The target is a bacterial transcription regulator, TrmB N-terminal domain-containing protein.

Target sequence: MYSELLQELNLSPNEAKIYEGMLSTGESNASVIALRSNVPRRNVYDALNRLIEKGLVYKIVGTGENLFQAVHPNKLLDLLKEKEKWLTTKLPELRDLYESDPPLKAAFIYSGVEGYKNYHSDLLRVSQKEEVFFLGAKSLWNSPQVNKSFRVNYLKEFEKRKVPYYTLFDPGVLRELPEVVQNAKGEYKVLPDQYATQGLVDIFGDYVVTFSGVHPGRFDDNIRIFIIIDKDLANTYRAWFKMIWDLLPGNSWDQTQKNMLLKKK

Starting minibinder: QRYSIKSEKSLDEFLKVARDYSFKDFEEARKLRKKSDSNSDSDSDDFDDKLDYLLELAIKDFFEPMQFLKELALKFIQRDS

A model of the two together, with the target as the first chain:
Amino acid sequence: MYSELLQELNLSPNEAKIYEGMLSTGESNASVIALRSNVPRRNVYDALNRLIEKGLVYKIVGTGENLFQAVHPNKLLDLLKEKEKWLTTKLPELRDLYESDPPLKAAFIYSGVEGYKNYHSDLLRVSQKEEVFFLGAKSLWNSPQVNKSFRVNYLKEFEKRKVPYYTLFDPGVLRELPEVVQNAKGEYKVLPDQYATQGLVDIFGDYVVTFSGVHPGRFDDNIRIFIIIDKDLANTYRAWFKMIWDLLPGNSWDQTQKNMLLKKK
Amino acid sequence: QRYSIKSEKSLDEFLKVARDYSFKDFEEARKLRKKSDSNSDSDSDDFDDKLDYLLELAIKDFFEPMQFLKELALKFIQRDS
Repeated sequence: MYSELLQELNLSPNEAKIYEGMLSTGESNASVIALRSNVPRRNVYDALNRLIEKGLVYKIVGTGENLFQAVHPNKLLDLLKEKEKWLTTKLPELRDLYESDPPLKAAFIYSGVEGYKNYHSDLLRVSQKEEVFFLGAKSLWNSPQVNKSFRVNYLKEFEKRKVPYYTLFDPGVLRELPEVVQNAKGEYKVLPDQYATQGLVDIFGDYVVTFSGVHPGRFDDNIRIFIIIDKDLANTYRAWFKMIWDLLPGNSWDQTQKNMLLKKK
Repeated sequence: QRYSIKSEKSLDEFLKVARDYSFKDFEEARKLRKKSDSNSDSDSDDFDDKLDYLLELAIKDFFEPMQFLKELALKFIQRDS
């Protein structure tokens, strides 16, 4: 029984019964269809006409009798793909209506696991043209409260960004999740052990973002994400990030930025 | 859930505090960094001591002000609600 699935694909209850019943009948008249689908004959013609309009049934032409046949079930997937393509084509217009530009100034808090997920969706969207600076990074996407599908999709979509990002890892990540550091693809350094902190700061565009209830590789149920949008503050915190970068062993900030420009070529 | 500072007056007041707190400490660290750069001929032990101090200053003054600003923003949010 596939009626629930077919109704989720925008078929009425009668349309779902008729389409499912027709999968095994081949070319059939309305009487056979009514019998096989357990739909009253009075209701069959209306449902068949709607299924024809949806492209899921076709009428056999050139016979003396009205015969119908279900379209192959692959059509259900094709119709979903067509809807996805149409939405994708129109999505830029819908985004423009949404007032997608961040406000010039704001201060707010997200909380909980859903707040974390929503922040990372916003980060991906807002930072498409902005360098991202992760200070005291704890790799929170690795938390057990985040399922594997979200983690994989986030890492994949974040690495598709064409704008560079830079990471100063909390030393706890190196100790507890060394494979995260080994597999890091952006430019990074690790903070010394004595400078492990309970907080972290993300900086991108005019955003300065800090977290509470966080630990290397995980976060508490009471996680809070504090977001400030202010150009002058973000510029100051980026300058702090770059000063810390230059105080640590390895390439200076200027050399790191030069190397990233060469890699783009 | 999302909690925000709604009043433009409260937001401007909060941001002024945030900027004043962050800019003062940054300018002091920048001055210390310039002095360290002009003394780059120091022995490695002296260089390590100055580097450790600058790192401690930078990390403390970066993370502690963010905690203060978070607590201050919560007070403004409660006042406006």

All structures here are modeled, and every effect on binding is a computed estimate that has not been tested experimentally.

## Phe62→Tyr

With Phe62→Tyr in its second helix, the binder is predicted to bind about as well as the starting design, our reference. The ring still lies against target Leu135, Val201, Tyr237 and Trp240, and now also reaches Ile244. This hydrophobic site seems to tolerate a hydroxyl without rewarding it, so Phe stays.

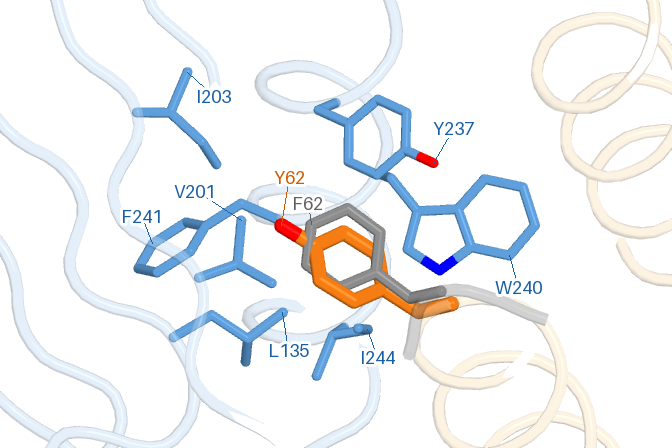
Phe62→Tyr near target Leu135, Val201, Tyr237, Trp240 and Ile244, with the old side chain gray, the new one orange and target residues blue. Here and below, any dashes link polar atoms that lie close in one sampled model; some don't hold up in repeat predictions, and the text doesn't count them.

## Ala73→Gln

Predicted binding goes up with Ala73→Gln. Late in the second helix, Ala touches only target Phe226. Gln keeps that contact, extends to Ala107 and Ile109, and hydrogen-bonds to the backbone of target Phe108 and Ile227. Its length probably fills spare room while its amide satisfies polar groups on the strands. This becomes the reference.

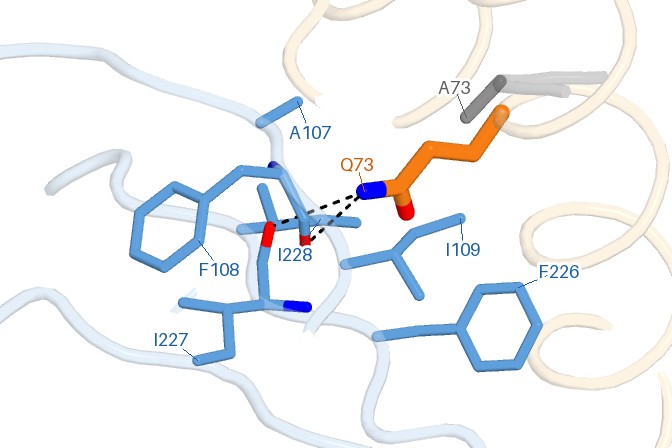
Ala73→Gln beside target Ala107, Phe108, Ile109, Phe226 and Ile227.

## Leu55→Ile and Glu56→Leu

Here Leu55→Ile with Glu56→Leu sharply lowers predicted binding. In the reference's second helix, Leu55 rests on target Leu247 and Leu248, while Glu56 meets Tyr195 through packing and a backbone hydrogen bond. The mutant cannot be placed reliably on the target. Beta-branched Ile may suit the helix poorly, but either mutation could be responsible, and both are dropped.

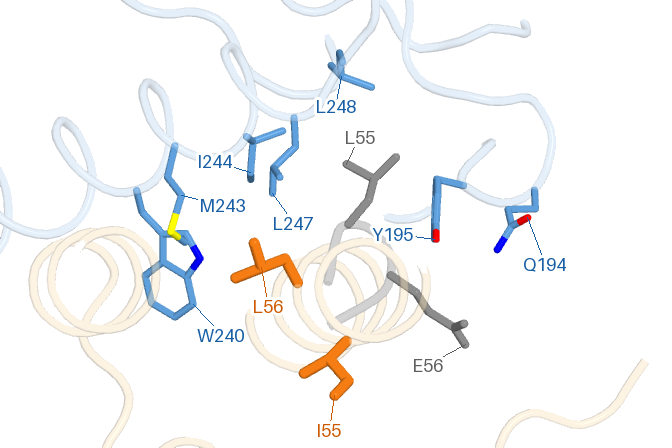
Leu55→Ile and Glu56→Leu laid onto the earlier design's pose, near target Tyr195, Leu247 and Leu248.

## Ala18→Ile and Phe62→Asn

Carrying Ala18→Ile and Phe62→Asn, the binder is expected to attach far less firmly, and no dependable binding mode emerges. Ala18, in the first helix, only grazes target Leu233, whereas Phe62 fills the site around Tyr237 and Trp240. Small, polar Asn would probably leave a cavity there, though Ile18 could also disturb the fit. Neither is kept.

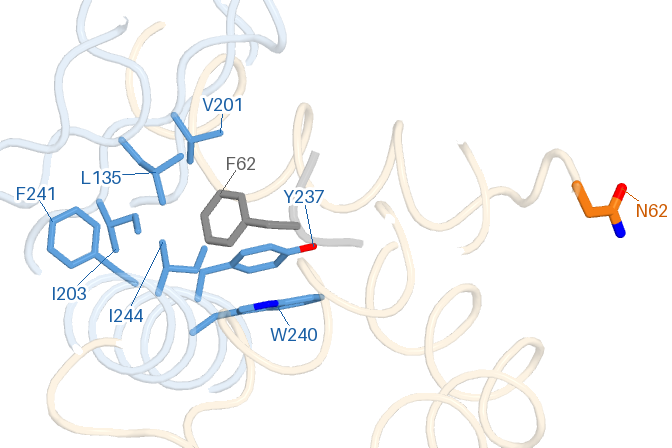
Phe62→Asn laid onto the earlier design's pose, among target Leu135, Val201, Tyr237 and Trp240.

## Asp12→Gly

The Asp12→Gly mutant is predicted to bind much less avidly than the reference, and its placement on the target is uncertain. Asp12 hardly contacts target Lys105, so the contacts don't explain this. Glycine's flexibility may destabilize the binder's first helix. Asp stays.

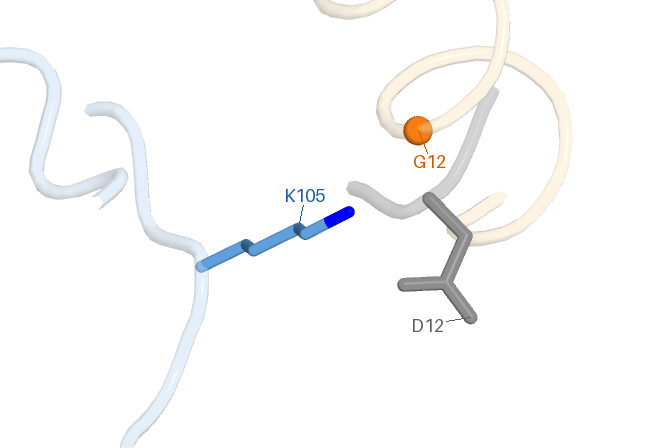
Asp12→Gly near target Lys105.

## Tyr3→Ile, Asp61→Ser and Lys70→Gln

With Tyr3→Ile, Asp61→Ser and Lys70→Gln in place, the binder is predicted to bind better. In the binder's strand, Ile3 preserves the backbone hydrogen bond to target Ile109. In the second helix, Ser61 touches target Trp240 as Asp did. Gln70 retains Lys's contact with target Phe226 and its hydrogen bond to the Phe211 backbone, and now hydrogen-bonds to Thr210. That bond may help, but the mutations are not tested separately. All three enter the reference.

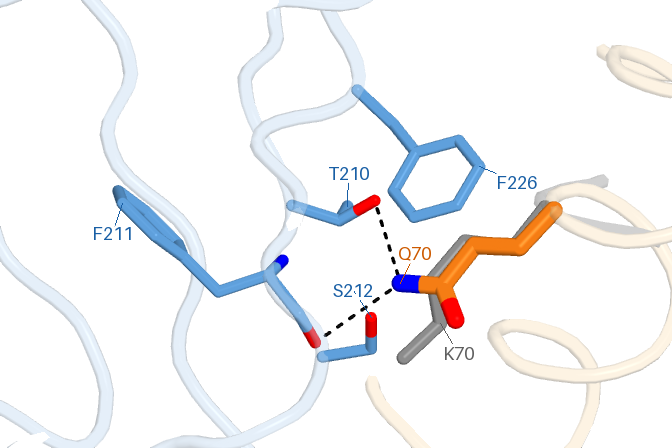
Lys70→Gln beside target Thr210, Phe211 and Phe226.

## Arg2→Phe, Glu56→Lys and Gln73→Met

Computed binding stays about level with Arg2→Phe, Glu56→Lys and Gln73→Met. On the binder's strand, Phe2 covers target Phe108 and Tyr110 as Arg did, and position 56 only brushes Tyr195 with either charge. Met73 gives up Gln's hydrogen bonds but adds packing against target Ile109 and Ile228, which may compensate. The reference stands.

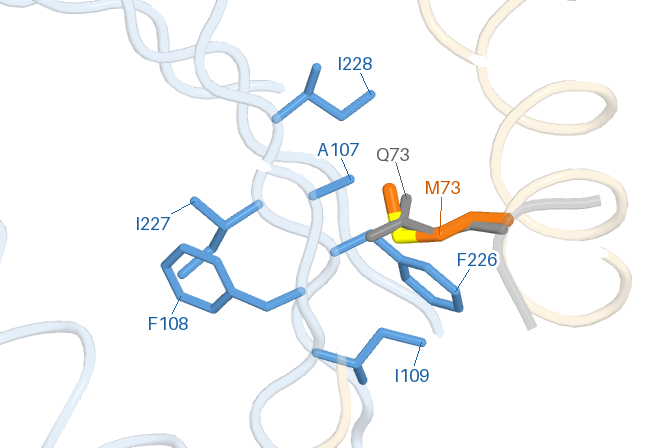
Gln73→Met among target Ala107, Ile109, Phe226 and Ile228.

## Gln1→Gly and Arg2→Lys

Here Gln1→Gly with Arg2→Lys keeps predicted binding roughly steady. The first residue hydrogen-bonds to target Ser111 backbone to backbone, which Gly can do too. Lys2 lies on target Phe108 and Tyr110 just as Arg does. Neither mutation is adopted.

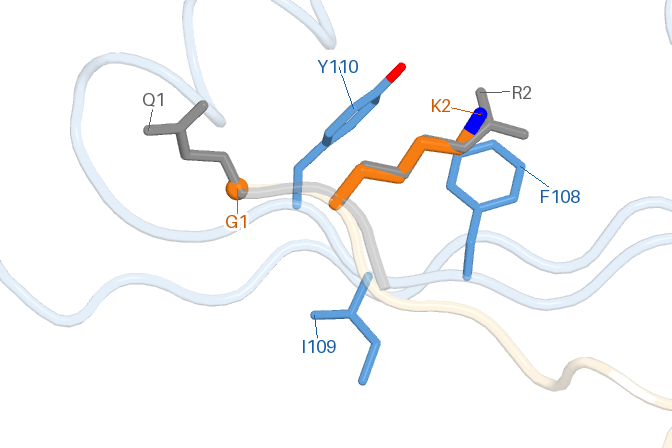
Gln1→Gly and Arg2→Lys near target Phe108, Ile109 and Tyr110.

## Arg2→Lys

Carrying Arg2→Lys alone, the binder is expected to attach about as firmly as the reference. Arg, Lys and Phe all reach target Phe108 and Tyr110, suggesting that some nonpolar surface against these rings is enough. Arg stays.

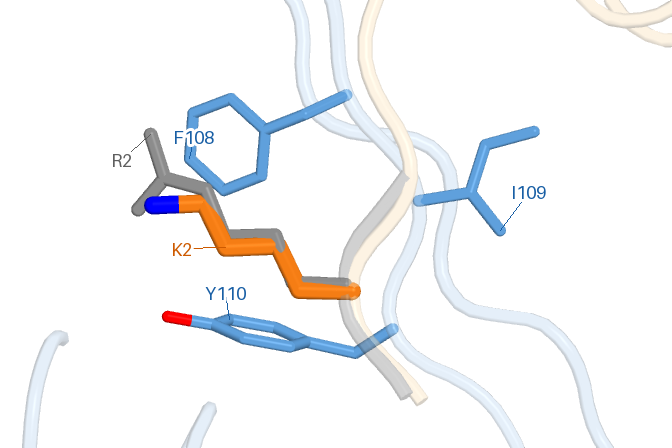
Arg2→Lys beside target Phe108 and Tyr110.

## Leu11→Phe and Ile59→Tyr

The Leu11→Phe, Ile59→Tyr mutant is predicted to bind less avidly than the reference. In the first helix, Phe11 meets the same target residues as Leu: Lys105, Ala106 and Ala107. In the second, Tyr59 keeps target Tyr195 but loses Ile244, and binder Phe62 loses target Val201. Either new ring may be too bulky for its site, and both are discarded.

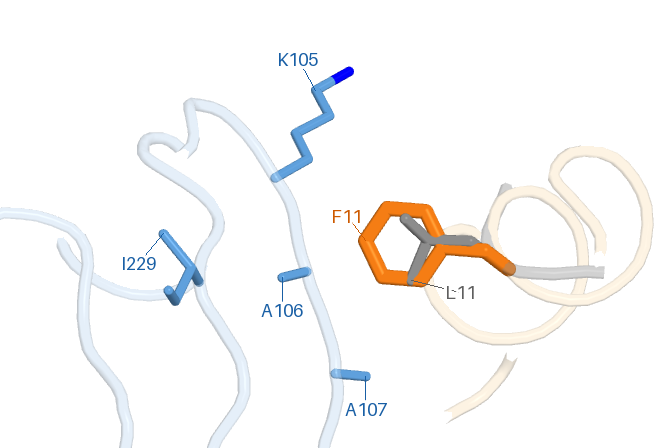
Leu11→Phe against target Lys105, Ala106 and Ala107.

## Gln1→Tyr and Leu57→Val

With Gln1→Tyr and Leu57→Val in place, modeled binding is about the same. Tyr1 preserves the backbone pairing with target Ser111. Leu57, in the second helix, only skims target Trp240, and Val has no consistent contact, so there is apparently little to lose. The reference is unchanged.

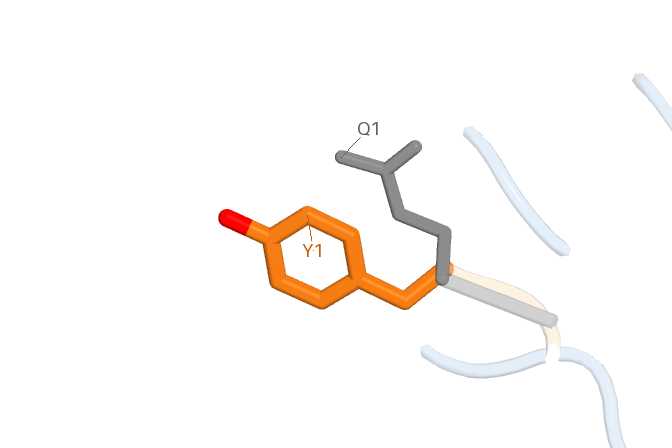
Gln1→Tyr, with no target residue close enough to be drawn.

## Gln1→Tyr

Predicted binding essentially stays put with Gln1→Tyr alone. Tyr adds packing against target Ser111 to the existing backbone hydrogen bond, without evident benefit. As with Gly, the main chain seems to be what matters here. Gln stays.

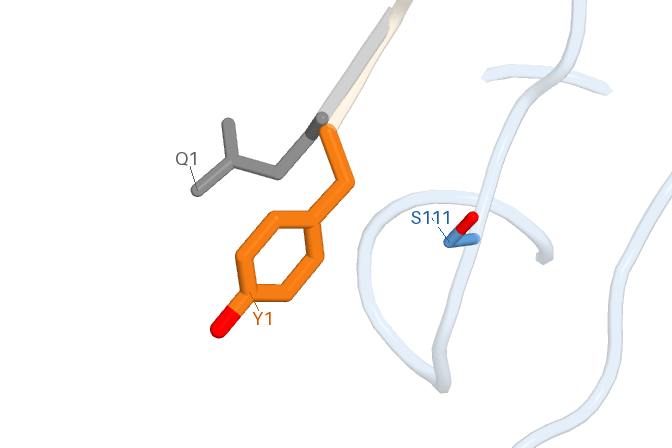
Gln1→Tyr beside target Ser111.

## Ile59→Asp and Gln70→Leu

Here Ile59→Asp with Gln70→Leu lowers predicted binding. Ile59 packs against target Tyr195 and Ile244, whereas short, charged Asp scarcely reaches Tyr195. Leu70 sits against target Thr210 and Phe226 but cannot make Gln's hydrogen bonds to Thr210 and the Phe211 backbone. Either loss could account for the decline, and neither mutation is kept.

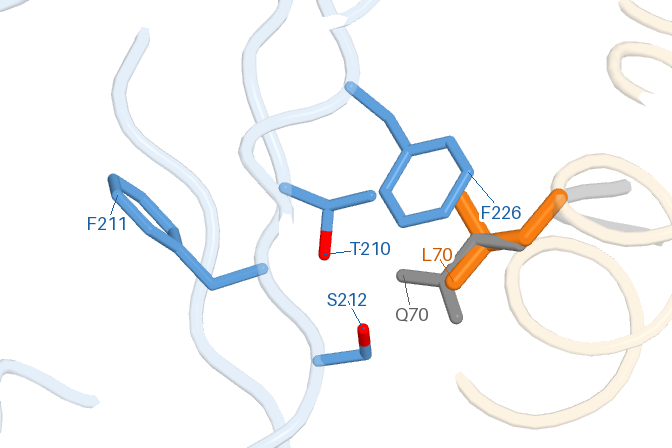
Gln70→Leu near target Thr210, Phe211 and Phe226.

## Met66→Thr

Carrying Met66→Thr, the binder is expected to attach with about equal firmness. In the second helix, Met touches target Gly199 and Thr210, while the shorter Thr keeps only Thr210. The extra reach appears dispensable, but shortening gains nothing, so Met stays.

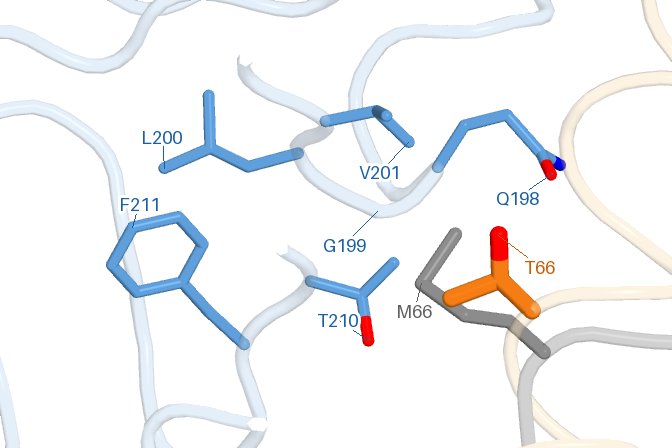
Met66→Thr near target Gly199, Val201 and Thr210.

## Ala29→Leu and Ile59→Leu

The Ala29→Leu, Ile59→Leu mutant is predicted to bind more avidly than the reference. In the first helix, Leu29 keeps Ala's contact with target Met243 and adds Trp240. Leu59 retains target Tyr195 and Ile244 and also reaches Leu191. Both plausibly cover more hydrophobic surface, though their contributions cannot be separated. This becomes the reference.

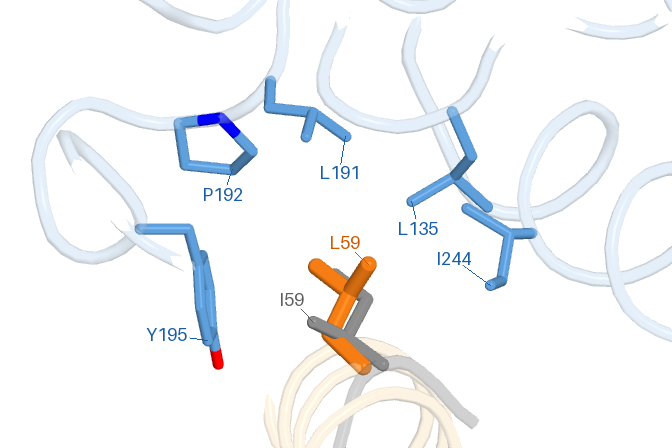
Ile59→Leu among target Leu191, Tyr195 and Ile244.

## Arg30→Met, Ala58→Leu and Leu59→Met

With Arg30→Met, Ala58→Leu and Leu59→Met in place, the binder is predicted to bind worse. Met30, in the first helix, still touches target Met243, and Met59 keeps Leu's partners. Leu58 packs against target Met243 and Ile244, but Ala58's backbone hydrogen bond to target Trp240 disappears, as does binder Leu29's contact with Met243. Crowding at position 58 is a possible cause, although it is not isolated. All three are dropped.

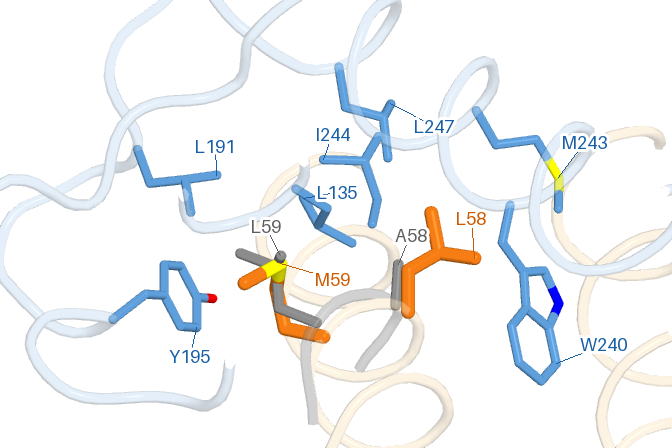
Leu59→Met and Ala58→Leu near target Leu191, Tyr195, Trp240, Met243 and Ile244.

## Phe62→Arg

Predicted binding goes down with Phe62→Arg. Arg still contacts target Tyr237 and Trp240 but loses Leu135, Val201 and Ile244, and binder Ser22 loses its hydrogen bond to target Tyr237. A flexible, charged chain probably fills this hydrophobic site less well than Phe or Tyr does. Phe stays.

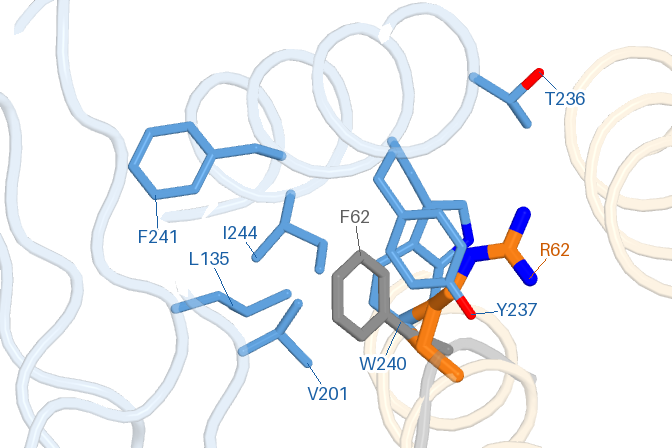
Phe62→Arg among target Leu135, Val201, Tyr237, Trp240 and Ile244.

## The resulting design and the target's preferences

The best design overall carries Tyr3→Ile, Ala29→Leu, Ile59→Leu, Asp61→Ser, Lys70→Gln and Ala73→Gln. It has a confidently modeled interface and is predicted to bind far better than the starting design.

Final sequence: QRISIKSEKSLDEFLKVARDYSFKDFEELRKLRKKSDSNSDSDSDDFDDKLDYLLELALKSFFEPMQFLQELQLKFIQRDS

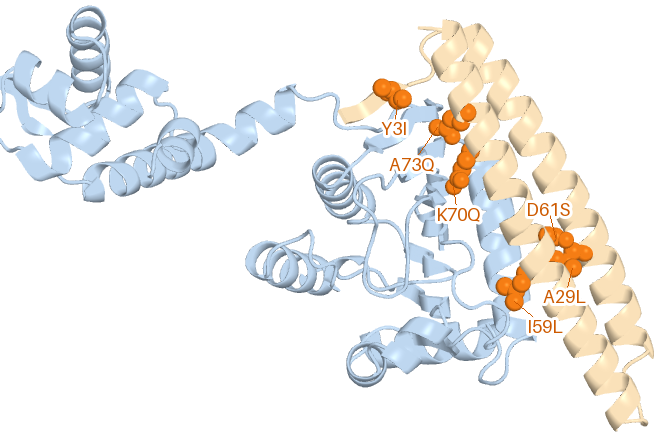
The final complex, with the target pale blue, the binder pale orange and side chains that differ from the start as orange spheres.

The predictions favor a binder that pairs a short strand with target Ala107, Ile109 and Ser111. This pairing runs through the backbone, and binder positions 1 and 2 accept varied side chains.

They also favor hydrophobic cover over the target helix bearing Tyr237, Trp240, Met243, Ile244 and Leu247, and over the nearby residues. That means an aromatic ring at binder position 62, with leucines at 29, 55 and 59. Binder Phe26 and Phe63 also contribute contacts, though neither is mutated.

Against the target's strands, the favored design uses glutamines that both pack and hydrogen-bond: Gln70 at target Thr210 and Phe211, and Gln73 at the backbone of target Phe108 and Ile227. Length may be the main need at 73, since a mutant containing Met there holds level.

The clearest things to avoid are Arg at binder position 62 and Gly at 12, each predicted to weaken binding on its own. The case against Asn at 62, Asp or Tyr at 59, extra bulk at 11, 18 or 58, Leu at 70, and Ile55 with Leu56 is less certain, because those appear only in combined mutants.